# Fitting a helical minibinder to a long-chain-fatty-acid–CoA ligase

How does a small helical protein hold on to a patch that is both oily and charged? This site on a long-chain-fatty-acid–CoA ligase from Chromadorea presents phenylalanine rings among lysines, acidic side chains and polar loops. A binder must cover the rings while accommodating charges that are costly to take out of water. All structures and binding effects here are computed, so experiments might tell a different story.

The target sequence, possibly one domain of the enzyme: MWLPNGALRIIDRKKHFFKLAQGDFVSPEQVENVYVQHPLVNQIFVDGLRTETYLVAIAVVSLQHIHQLLSQKQMNYTAEEDILGSAAVRNLVIEELRRFGTSKGLNSLEQIKNIALVTEEFTAENGLLTPTLKIRRHQMKRLYEKTIARLYTEGALC

The starting binder, 65 residues long: SEREEVREFLRDFLEFGRRLIRGRASRGHRRRVAEMIREYVRDNREYIEEELYREAARVVERLLQ

Here is the predicted structure of the unmutated complex.
């Protein structure tokens, strides 16, 4: 819904903060801004629910760096395997991001406990980014609603 | 109402800030939360009466000490 003087700015530029189940507050943007610096991550959307005690994410990953990580861990795969859907691969990414985030000063509340790995980018054209390339959180939550629910139903991977 | 929802959210936010102060949270964590509170207040200023605004300012100051 747009208001004449600032509706666009308010909806898409307003900072969002999560209040988690234990009354802890987290800035998804601060967490995203750290994790997007990791070579594995091209883009990342961090989400939290009022009823949950941890964060989940949807990450657009670099397949090149995923394959490099798997090679380093001597993990076998075939071209036909759903590598990005694998819980083992997803847990490796979480562990990499946890180490990286800790090194950048993120605390335990700011760690991602489950993740979905995708290759389709968020764009202004597909409606997931604003014209200034900021994540449209309401659109992301709507598009990935079932995925996010599944991540929380699975529970923490680590 | 939206006004009351904003005020309730902010009061909970300030209590979280106070928990960090009491719990001796790291300087980095406290600084991040202080910035979060300031941004929330800035974005929602029209819903926040002067007394609550000053309360938020005091919590932010304590977080940054």
């Amino acid at each position: 819904m747009w208001l004449p003087n600032g509706a666009l700015r308010i909806i898409d530029r307003k900072k969002h903060f999560f209040k988690l189940a234990q009354g802890d507050f987290v800035s998804p943007e601060q967490v995203e801004n750290v994790y997007v610096q990791h070579p594995l991550v091209n883009q990342i959307f961090v989400d939290g629910l009022r009823t949950e005690t941890y964060l989940v994410a949807i990450a657009v990953v670099s397949l090149q760096h995923i394959h490099q990580l798997l090679s380093q861990k001597q993990m076998n795969y075939t071209a036909e395997e759903d590598i990005l859907g694998s819980a083992a691969v997803r847990n490796l990414v979480i562990e990499e991001l946890r180490r990286f985030g800790t090194s950048k000063g993120l605390n335990s509340l700011e760690q991602i406990k489950n993740i979905a790995l995708v290759t389709e980018e968020f764009t202004a054209e597909n409606g997931l980014l604003t014209p200034t390339l900021k994540i449209r959180r309401h659109q992301m939550k709507r598009l990935y609603e079932k995925t996010i629910a599944r991540l929380y139903t699975e529970g923490a991977l680590c | 109402s939206e006004r009351e929802e904003v005020r309730e959210f902010l009061r909970d936010f300030l209590e979280f800030g106070r928990r960090l102060i009491r719990g001796r949270a790291s300087r980095g964590h406290r600084r991040r939360v202080a910035e979060m509170i300031r941004e929330y207040v800035r974005d929602n200023r029209e819903y926040i009466e002067e007394e609550l605004y000053r309360e938020a300012a005091r919590v932010v100051e304590r977080l940054l000490q």

The binder meets the site with two helices. Helix 1 lays Phe9, Phe13 and Phe16 against the target's Phe25, while helix 2 covers the target's Phe17 with Met36 and Tyr40. Every substitution is made in the binder, and each mutant is compared with the reference, the best design so far.

## Around the target's Phe25 and Lys15

Problem: Would F9L, in helix 1, make the binder better?

Solution: Probably not; it looks far worse. In the reference, Phe9 rests on the target's Phe25, whereas the mutant cannot be placed on the target with confidence. Leucine is still hydrophobic but is smaller and has no flat face. The likely inference is that, among its present neighbours, it cannot replace the ring. Phe9 stays.

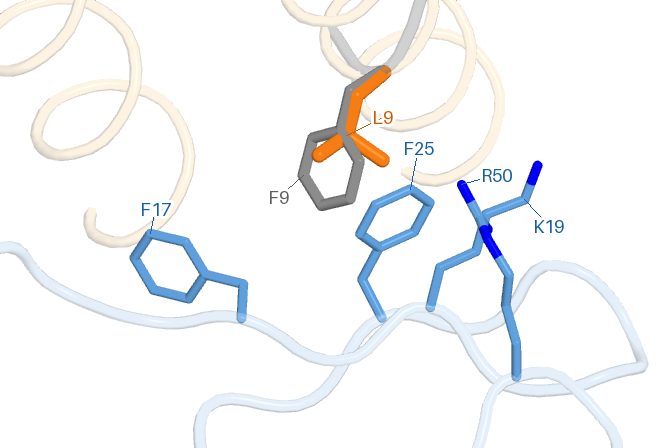
F9L laid onto the reference pose near target Phe17, Lys19 and Phe25, with the old side chain gray, the new one orange and target residues blue. Dashes in these pictures mark polar contacts in a single prediction; the text goes by what most predictions agree on, which may be fewer bonds.

Problem: True or false: E39K, in helix 2, makes the design a weaker binder of the target.

Solution: True, it is predicted to be weaker. Glu39 lies against the target's Lys15, and with lysine in its place no reliable binding arrangement emerges. Putting a positive charge beside another plausibly turns attraction into repulsion. The reference is unchanged.

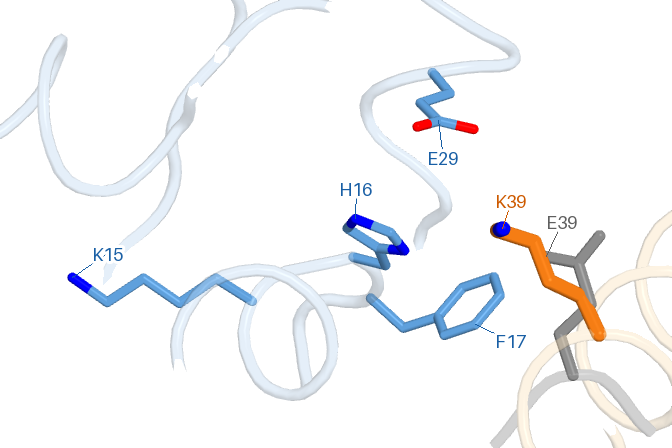
E39K with target Lys15, His16 and Phe17.

Problem: Would you expect D43Y, farther along helix 2, to help this binder engage the target?

Solution: No, it should hinder engagement. Asp43 touches the target's Lys14 and hydrogen-bonds to the backbone of its Lys15. The mutant's position is uncertain, but a bulky, neutral ring seems a poor stand-in for a short carboxylate beside these lysines. Asp43 is kept.

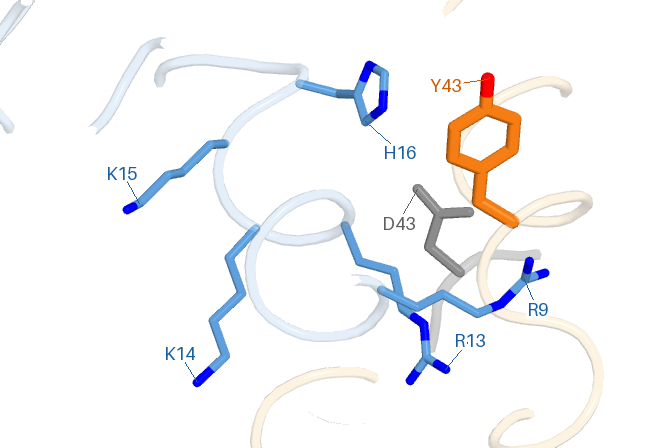
D43Y with target Arg13, Lys14, Lys15 and His16.

## The middle of the interface and its polar rim

Problem: Would D12Q, F13V and F16H together make the binder better?

Solution: Probably not; it looks far worse, with no trustworthy placement. All three original residues in helix 1 touch the target's Phe25. Asp12 also forms a salt bridge with target Lys19, Phe13 reaches target Phe17, and Phe16 leans on target Asp24. The mutant removes a charge, shrinks one ring to a valine and makes another polar. Any of these could matter, and none is retained.

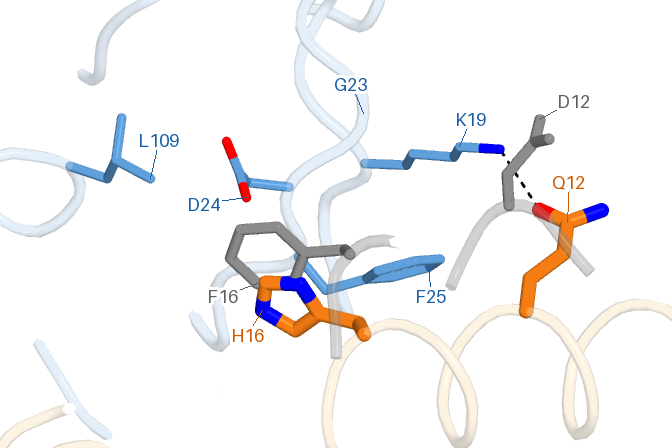
F16H and D12Q with target Lys19, Asp24 and Phe25.

Problem: True or false: combining F16L, M36F and E39D weakens binding.

Solution: True, the predicted weakening is large, and the complex becomes ill defined. Met36 normally fits against the target's Phe17, Phe25, Val26 and Ser27, where a rigid ring may adapt less well than a flexible chain. But the mutant also removes the Phe16 ring from target Phe25 and shortens the acid beside target Lys15, so it cannot tell us which change is responsible. The reference stands.

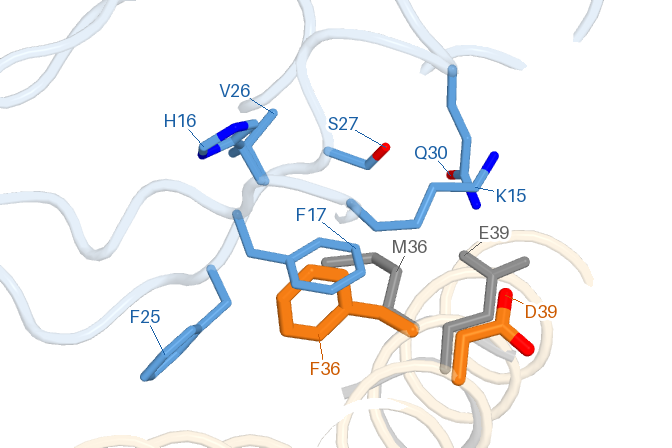
M36F and E39D laid onto the reference pose, with target Lys15, Phe17, Phe25, Val26 and Ser27.

Problem: Would you expect F13L with R32Q to help engagement?

Solution: No, the pair should hinder it severely. Phe13 spans the target's Phe17 and Phe25. Arg32, in helix 2, lies along target Gln30, hydrogen-bonds to the backbone of target Gly105 and forms a salt bridge with target Glu110. Glutamine has neither arginine's charge nor its reach, which could explain why the mutant finds no clear position, although the two substitutions are not separated here. Both are dropped.

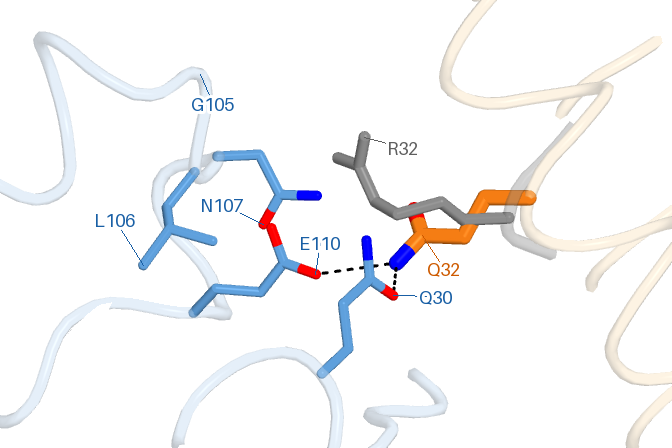
R32Q with target Gln30, Gly105 and Glu110.

Problem: Would F9M make the binder better?

Solution: Probably not; it looks worse. Methionine is hydrophobic and can bend to fit, yet the contact between Phe9 and the target's Phe25 gives way to an uncertain complex. As with leucine, a non-aromatic chain seems insufficient in this particular reference, which remains in place.

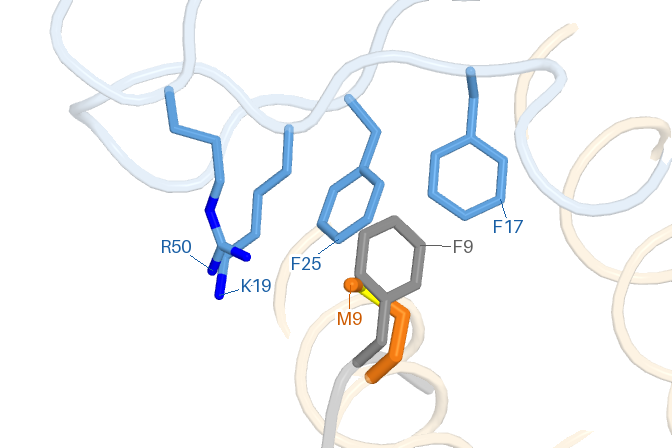
F9M with target Phe17, Lys19 and Phe25.

Problem: True or false: M36W with D43K makes a weaker binder.

Solution: True, binding is expected to weaken, and the mutant's placement is doubtful. Tryptophan may be too large for the space Met36 fills against the target's Phe17 and Phe25. Lysine at 43 gives up the carboxylate that bonds to the backbone of target Lys15 and brings a positive charge toward target Lys14. Either would be a reasonable cause, and neither substitution is kept.

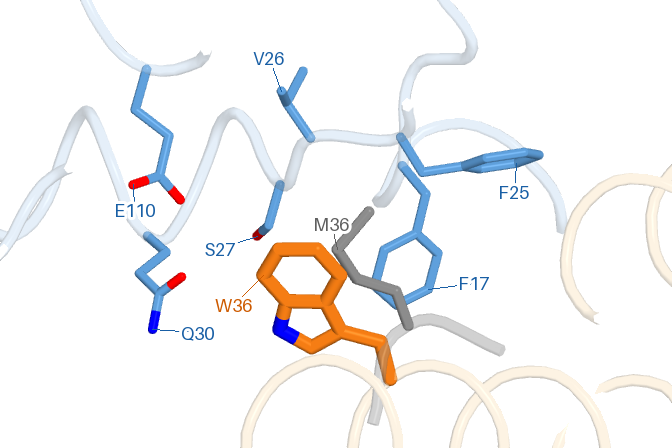
M36W with target Phe17, Phe25, Val26 and Ser27.

## The length of helix 2, and position 16 opposite

Problem: Would you expect H29K, E35L and N44F to help the binder engage the target?

Solution: No, they should hinder it greatly. His29 sits against the target's Asn107 and hydrogen-bonds to it, while Glu35 and Asn44 only graze target Gln30 and Lys14, respectively. The mutant has no dependable fit. Losing the histidine may contribute, as may putting two oily side chains in polar surroundings. The reference does not change.

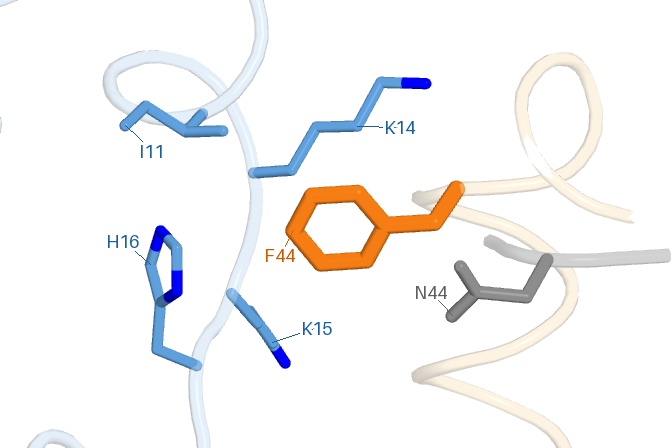
N44F with target Ile11, Lys14, Lys15 and His16.

Problem: Would F16Y make the binder better?

Solution: Probably not; it looks essentially unchanged. Tyrosine preserves the ring's contact with the target's Asp24 and Phe25, extends to target Gly23 and adds a hydrogen bond to target Asp24. Elsewhere, His29 no longer nestles against target Asn107. A new hydrogen bond need not be a net gain, since both partners must give up bonds to water. The reference keeps Phe16.

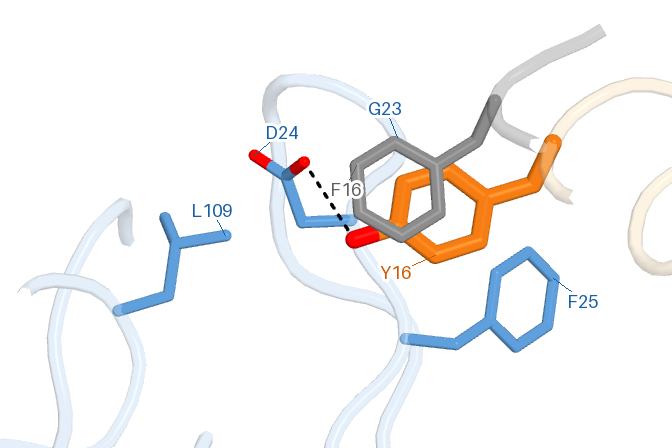
F16Y with target Gly23, Asp24 and Phe25.

Problem: True or false: H29Y, R32L and M36I together weaken binding.

Solution: True, the modelled loss is large, and no convincing complex forms. These residues occupy successive turns of helix 2. The mutant replaces the histidine bonded to the target's Asn107, removes the arginine paired with target Glu110, and puts a branched side chain where methionine stretches across target Phe17 and Phe25. The blame cannot be divided, and all three are discarded.

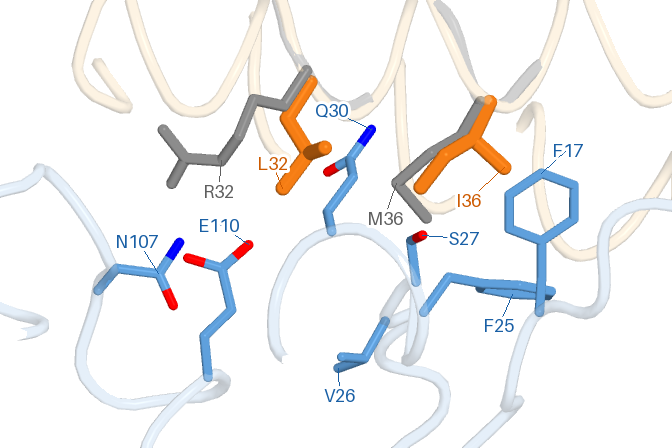
M36I and R32L laid onto the reference pose, with target Phe17, Phe25, Gln30 and Glu110.

Problem: Would you expect F16L alone to help engagement?

Solution: No, it should be a severe hindrance. Phe16 covers the target's Asp24 and Phe25, and with leucine the binder's position becomes unreliable. Since tyrosine is tolerated, this position appears to need a broad ring more than hydrophobicity alone. F16L could also account for the earlier loss with M36F and E39D, leaving those two unjudged. Phe16 stays.

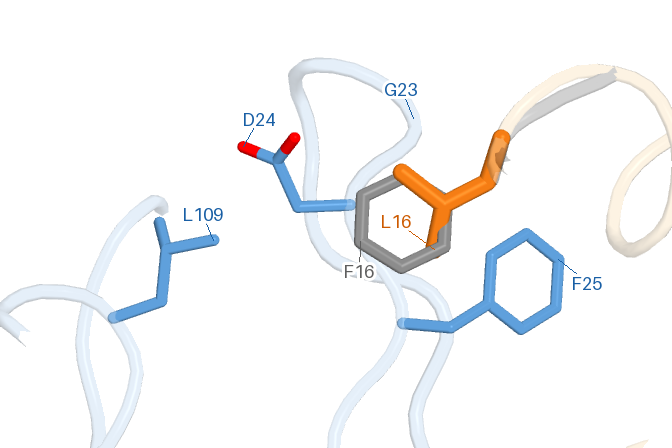
F16L laid onto the reference pose, with target Gly23, Asp24 and Phe25.

## Helix 2 beside the target's Lys15 and Phe17

Problem: Would E39D on its own make the binder better?

Solution: Probably, yes. Asp39 lies against the target's Lys15 just as Glu39 does, so the contacts do not explain the gain. Aspartate keeps the negative charge on a shorter arm with less motion to lose, which may help. Together with E39K, this suggests that an acid suits the position. This mutant becomes the reference.

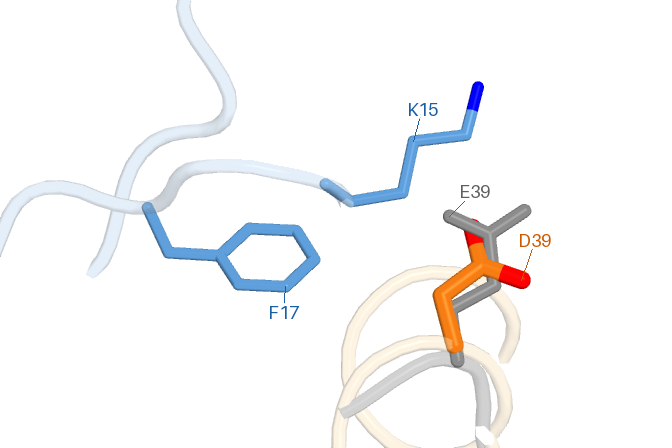
E39D with target Lys15 and Phe17.

Problem: True or false: Y40H with R42E makes a weaker binder.

Solution: True, it is predicted to be much weaker. His40 still touches the target's Phe17, as Tyr40 does, while Glu42 loses the arginine's glancing contact with target Arg13 and Lys15. Phe9 and Asp39 even gain contact with target Phe17, and Asp39 forms a salt bridge with target Lys15. These contacts offer little explanation, though the smaller, more polar histidine may cover the target's ring less well. The pair is not carried forward.

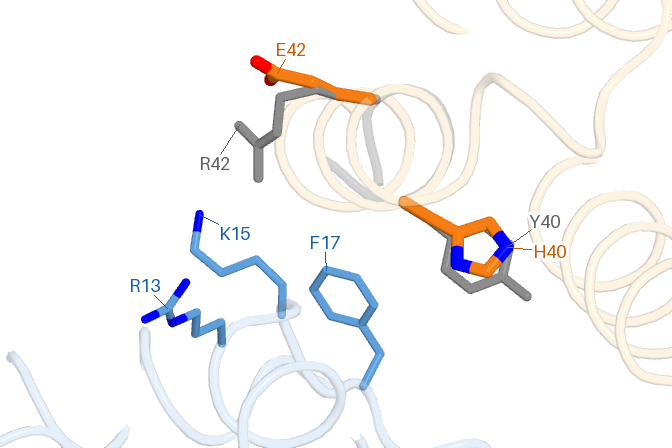
Y40H and R42E with target Arg13, Lys15 and Phe17.

## The face of helix 1 and the target's Asn107 loop

Problem: Would you expect F9Y, D12N and F16N to help engagement?

Solution: No, they should hinder it greatly, and the mutant cannot be confidently positioned. All three sites border the target's Phe25. Tyrosine adds a hydroxyl at 9, Asn12 cannot form the salt bridge with target Lys19, and Asn16 has no ring. The last change fits the lesson of F16L, but its share is unknown. The reference holds.

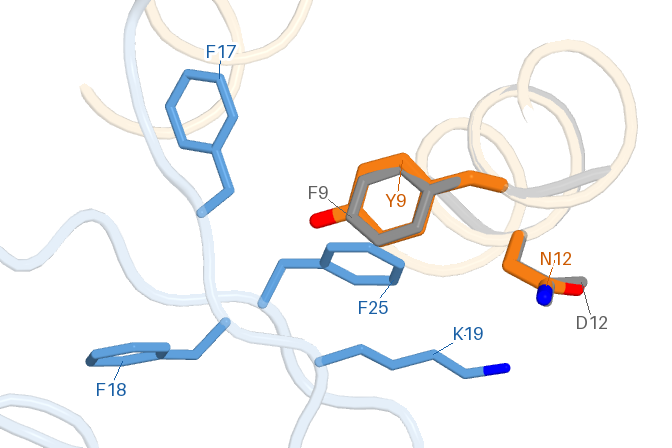
F9Y and D12N laid onto the reference pose, with target Phe17, Lys19 and Phe25.

Problem: Would F13L with F16Y make the binder better?

Solution: Probably, yes. Leu13 stays on the target's Phe25 but lets go of target Phe17, which Phe9 now reaches. Tyr16 keeps the ring contacts and hydrogen-bonds to target Asp24. In helix 2, Arg32 settles against target Glu110 and Glu35 gains a hydrogen bond to target Gln30. In exchange, Arg19 loses its salt bridge to target Asp24, and Asp12 and His29 sit less closely against target Lys19 and Asn107, respectively.

F16Y alone makes no clear difference in the starting design, so the gain may come from Leu13 or from the combination, perhaps by letting the helices reseat. The result also casts suspicion on R32Q in the earlier F13L mutant. Both substitutions join Asp39 in the new reference.

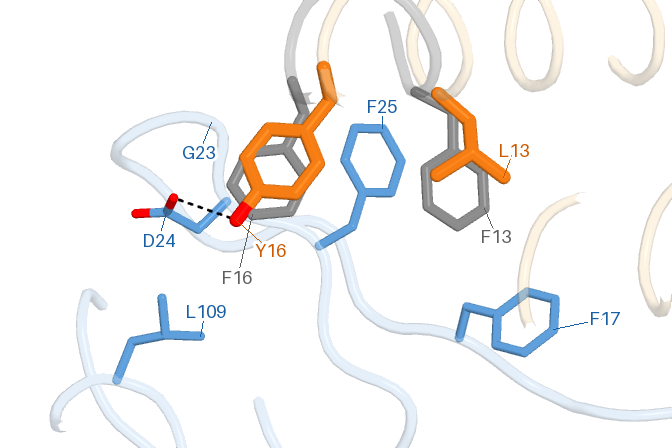
F16Y and F13L with target Phe17, Asp24 and Phe25.

Problem: True or false: H29Q, in helix 2, makes a weaker binder.

Solution: True, the computed weakening is large. Yet Gln29 hydrogen-bonds to the target's Asn107 just as His29 does, so the contacts leave this result unexplained. Histidine's compact, rigid shape may matter, either at the target's loop or within the binder. His29 is retained.

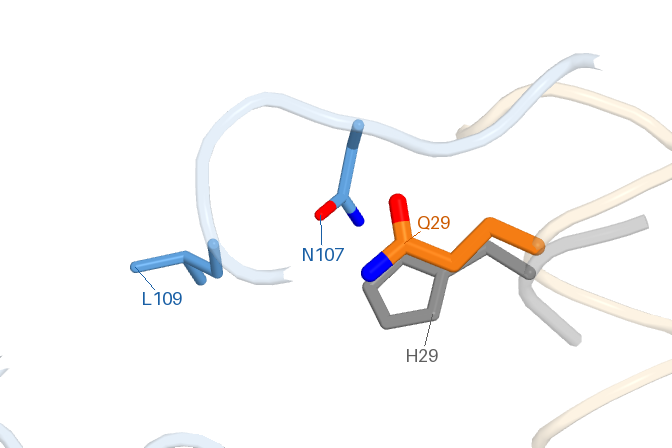
H29Q with target Asn107 and Leu109.

Problem: Would you expect F9Y, Y16Q and R42I to help engagement?

Solution: No, they should hinder it. Tyr9 stays on the target's Phe25 but trades packing on target Phe17 for a hydrogen bond to that residue's backbone. Gln16 still touches target Asp24 and Phe25, with its hydrogen bond moving from the former to the backbone of the latter. Ile42 makes no lasting contact, and Arg19 recovers its salt bridge to target Asp24. Polar gains may fail to repay the loss of the ring at 16, though that substitution is not isolated. None is kept.

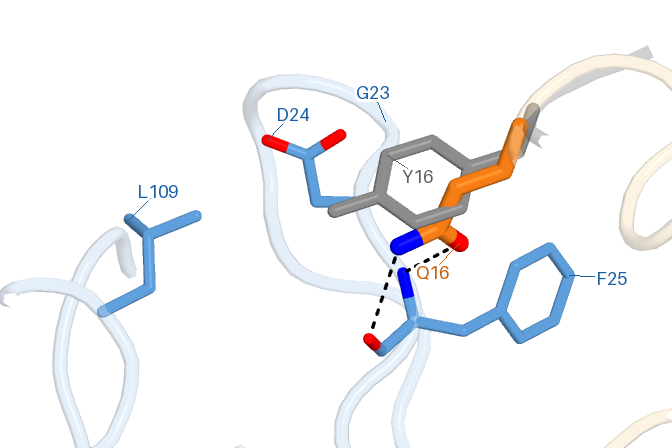
Y16Q with target Gly23, Asp24 and Phe25.

Problem: Would E2I, F9L and S26E make the binder better?

Solution: Probably, yes. Leu9 leaves the target's Phe25 and lies against target Lys15 and Phe17, while Leu13 gains contact with target Phe17. Ile2, at the start of helix 1, brushes target Ile11, which the glutamate does not steadily reach. Position 26, in the binder's loop, has no lasting contact before or after. Asp39 loses its contact with target Lys15, and Asp43 its hydrogen bond to that residue's backbone.

Why can F9L be part of a gain when it is so harmful in the starting design? With Leu13 and Tyr16 present, the hydrophobic face may fit together differently, but E2I or S26E could also supply the benefit. All three are carried forward.

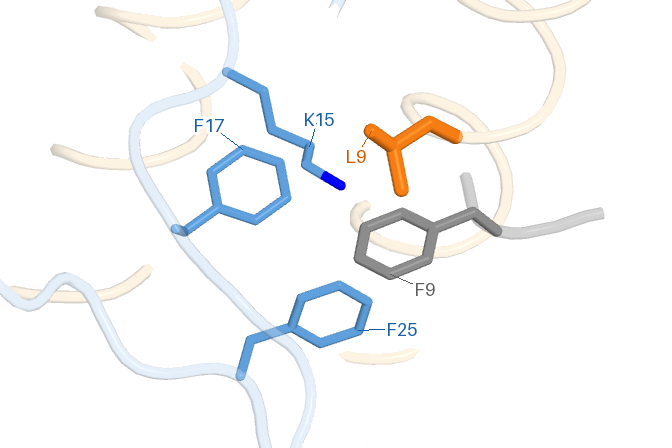
F9L with target Lys15, Phe17 and Phe25.

## What the predictions favor at this site

The best design carries E2I, F9L, F13L, F16Y, S26E and E39D. It is predicted to bind far better than the starting design, with a confidently modelled interface.

Its sequence: SIREEVRELLRDLLEYGRRLIRGRAERGHRRRVAEMIRDYVRDNREYIEEELYREAARVVERLLQ

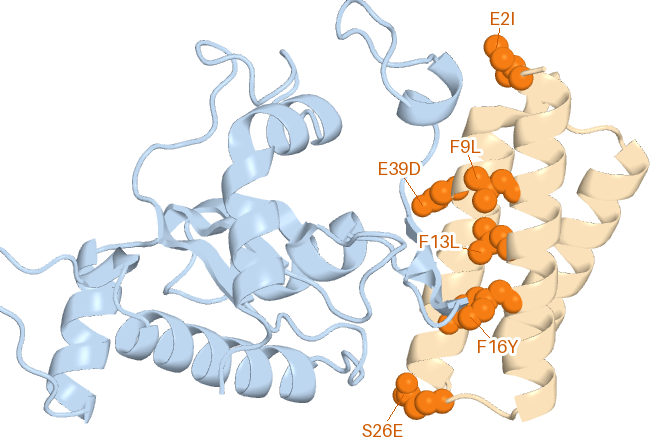
The whole final complex, with the target pale blue, the binder pale orange and the side chains that differ from the start as orange spheres.

The predictions favor continuous hydrophobic cover over the target's Phe17 and Phe25, supplied by Leu9, Leu13, Tyr16, Met36 and Tyr40. Position 16 appears to need a broad ring, either phenylalanine or tyrosine. Leucine works at 9 and 13 in the final combination, but those positions must be judged with their neighbours. Flexible Met36 and aromatic Tyr40 are the safer choices, although their replacements are tested only alongside other changes.

Around that core, the predictions favor matched polar partners. Asp12 pairs with the target's Lys19, and Arg32 with target Glu110 and the backbone of target Gly105. Glu35 hydrogen-bonds to target Gln30, and Asn44 to the backbone of target Lys14. Aspartate at 39 and 43 and histidine at 29 also fare better than their tested alternatives, even though they are not among the main final contacts.

The predictions argue against positive charge facing the target's Lys15, a bulky ring at 43 and loss of the ring at 16. They also warn against judging a mutant by its hydrogen bonds and salt bridges alone, since keeping or adding these does not ensure stronger modelled binding.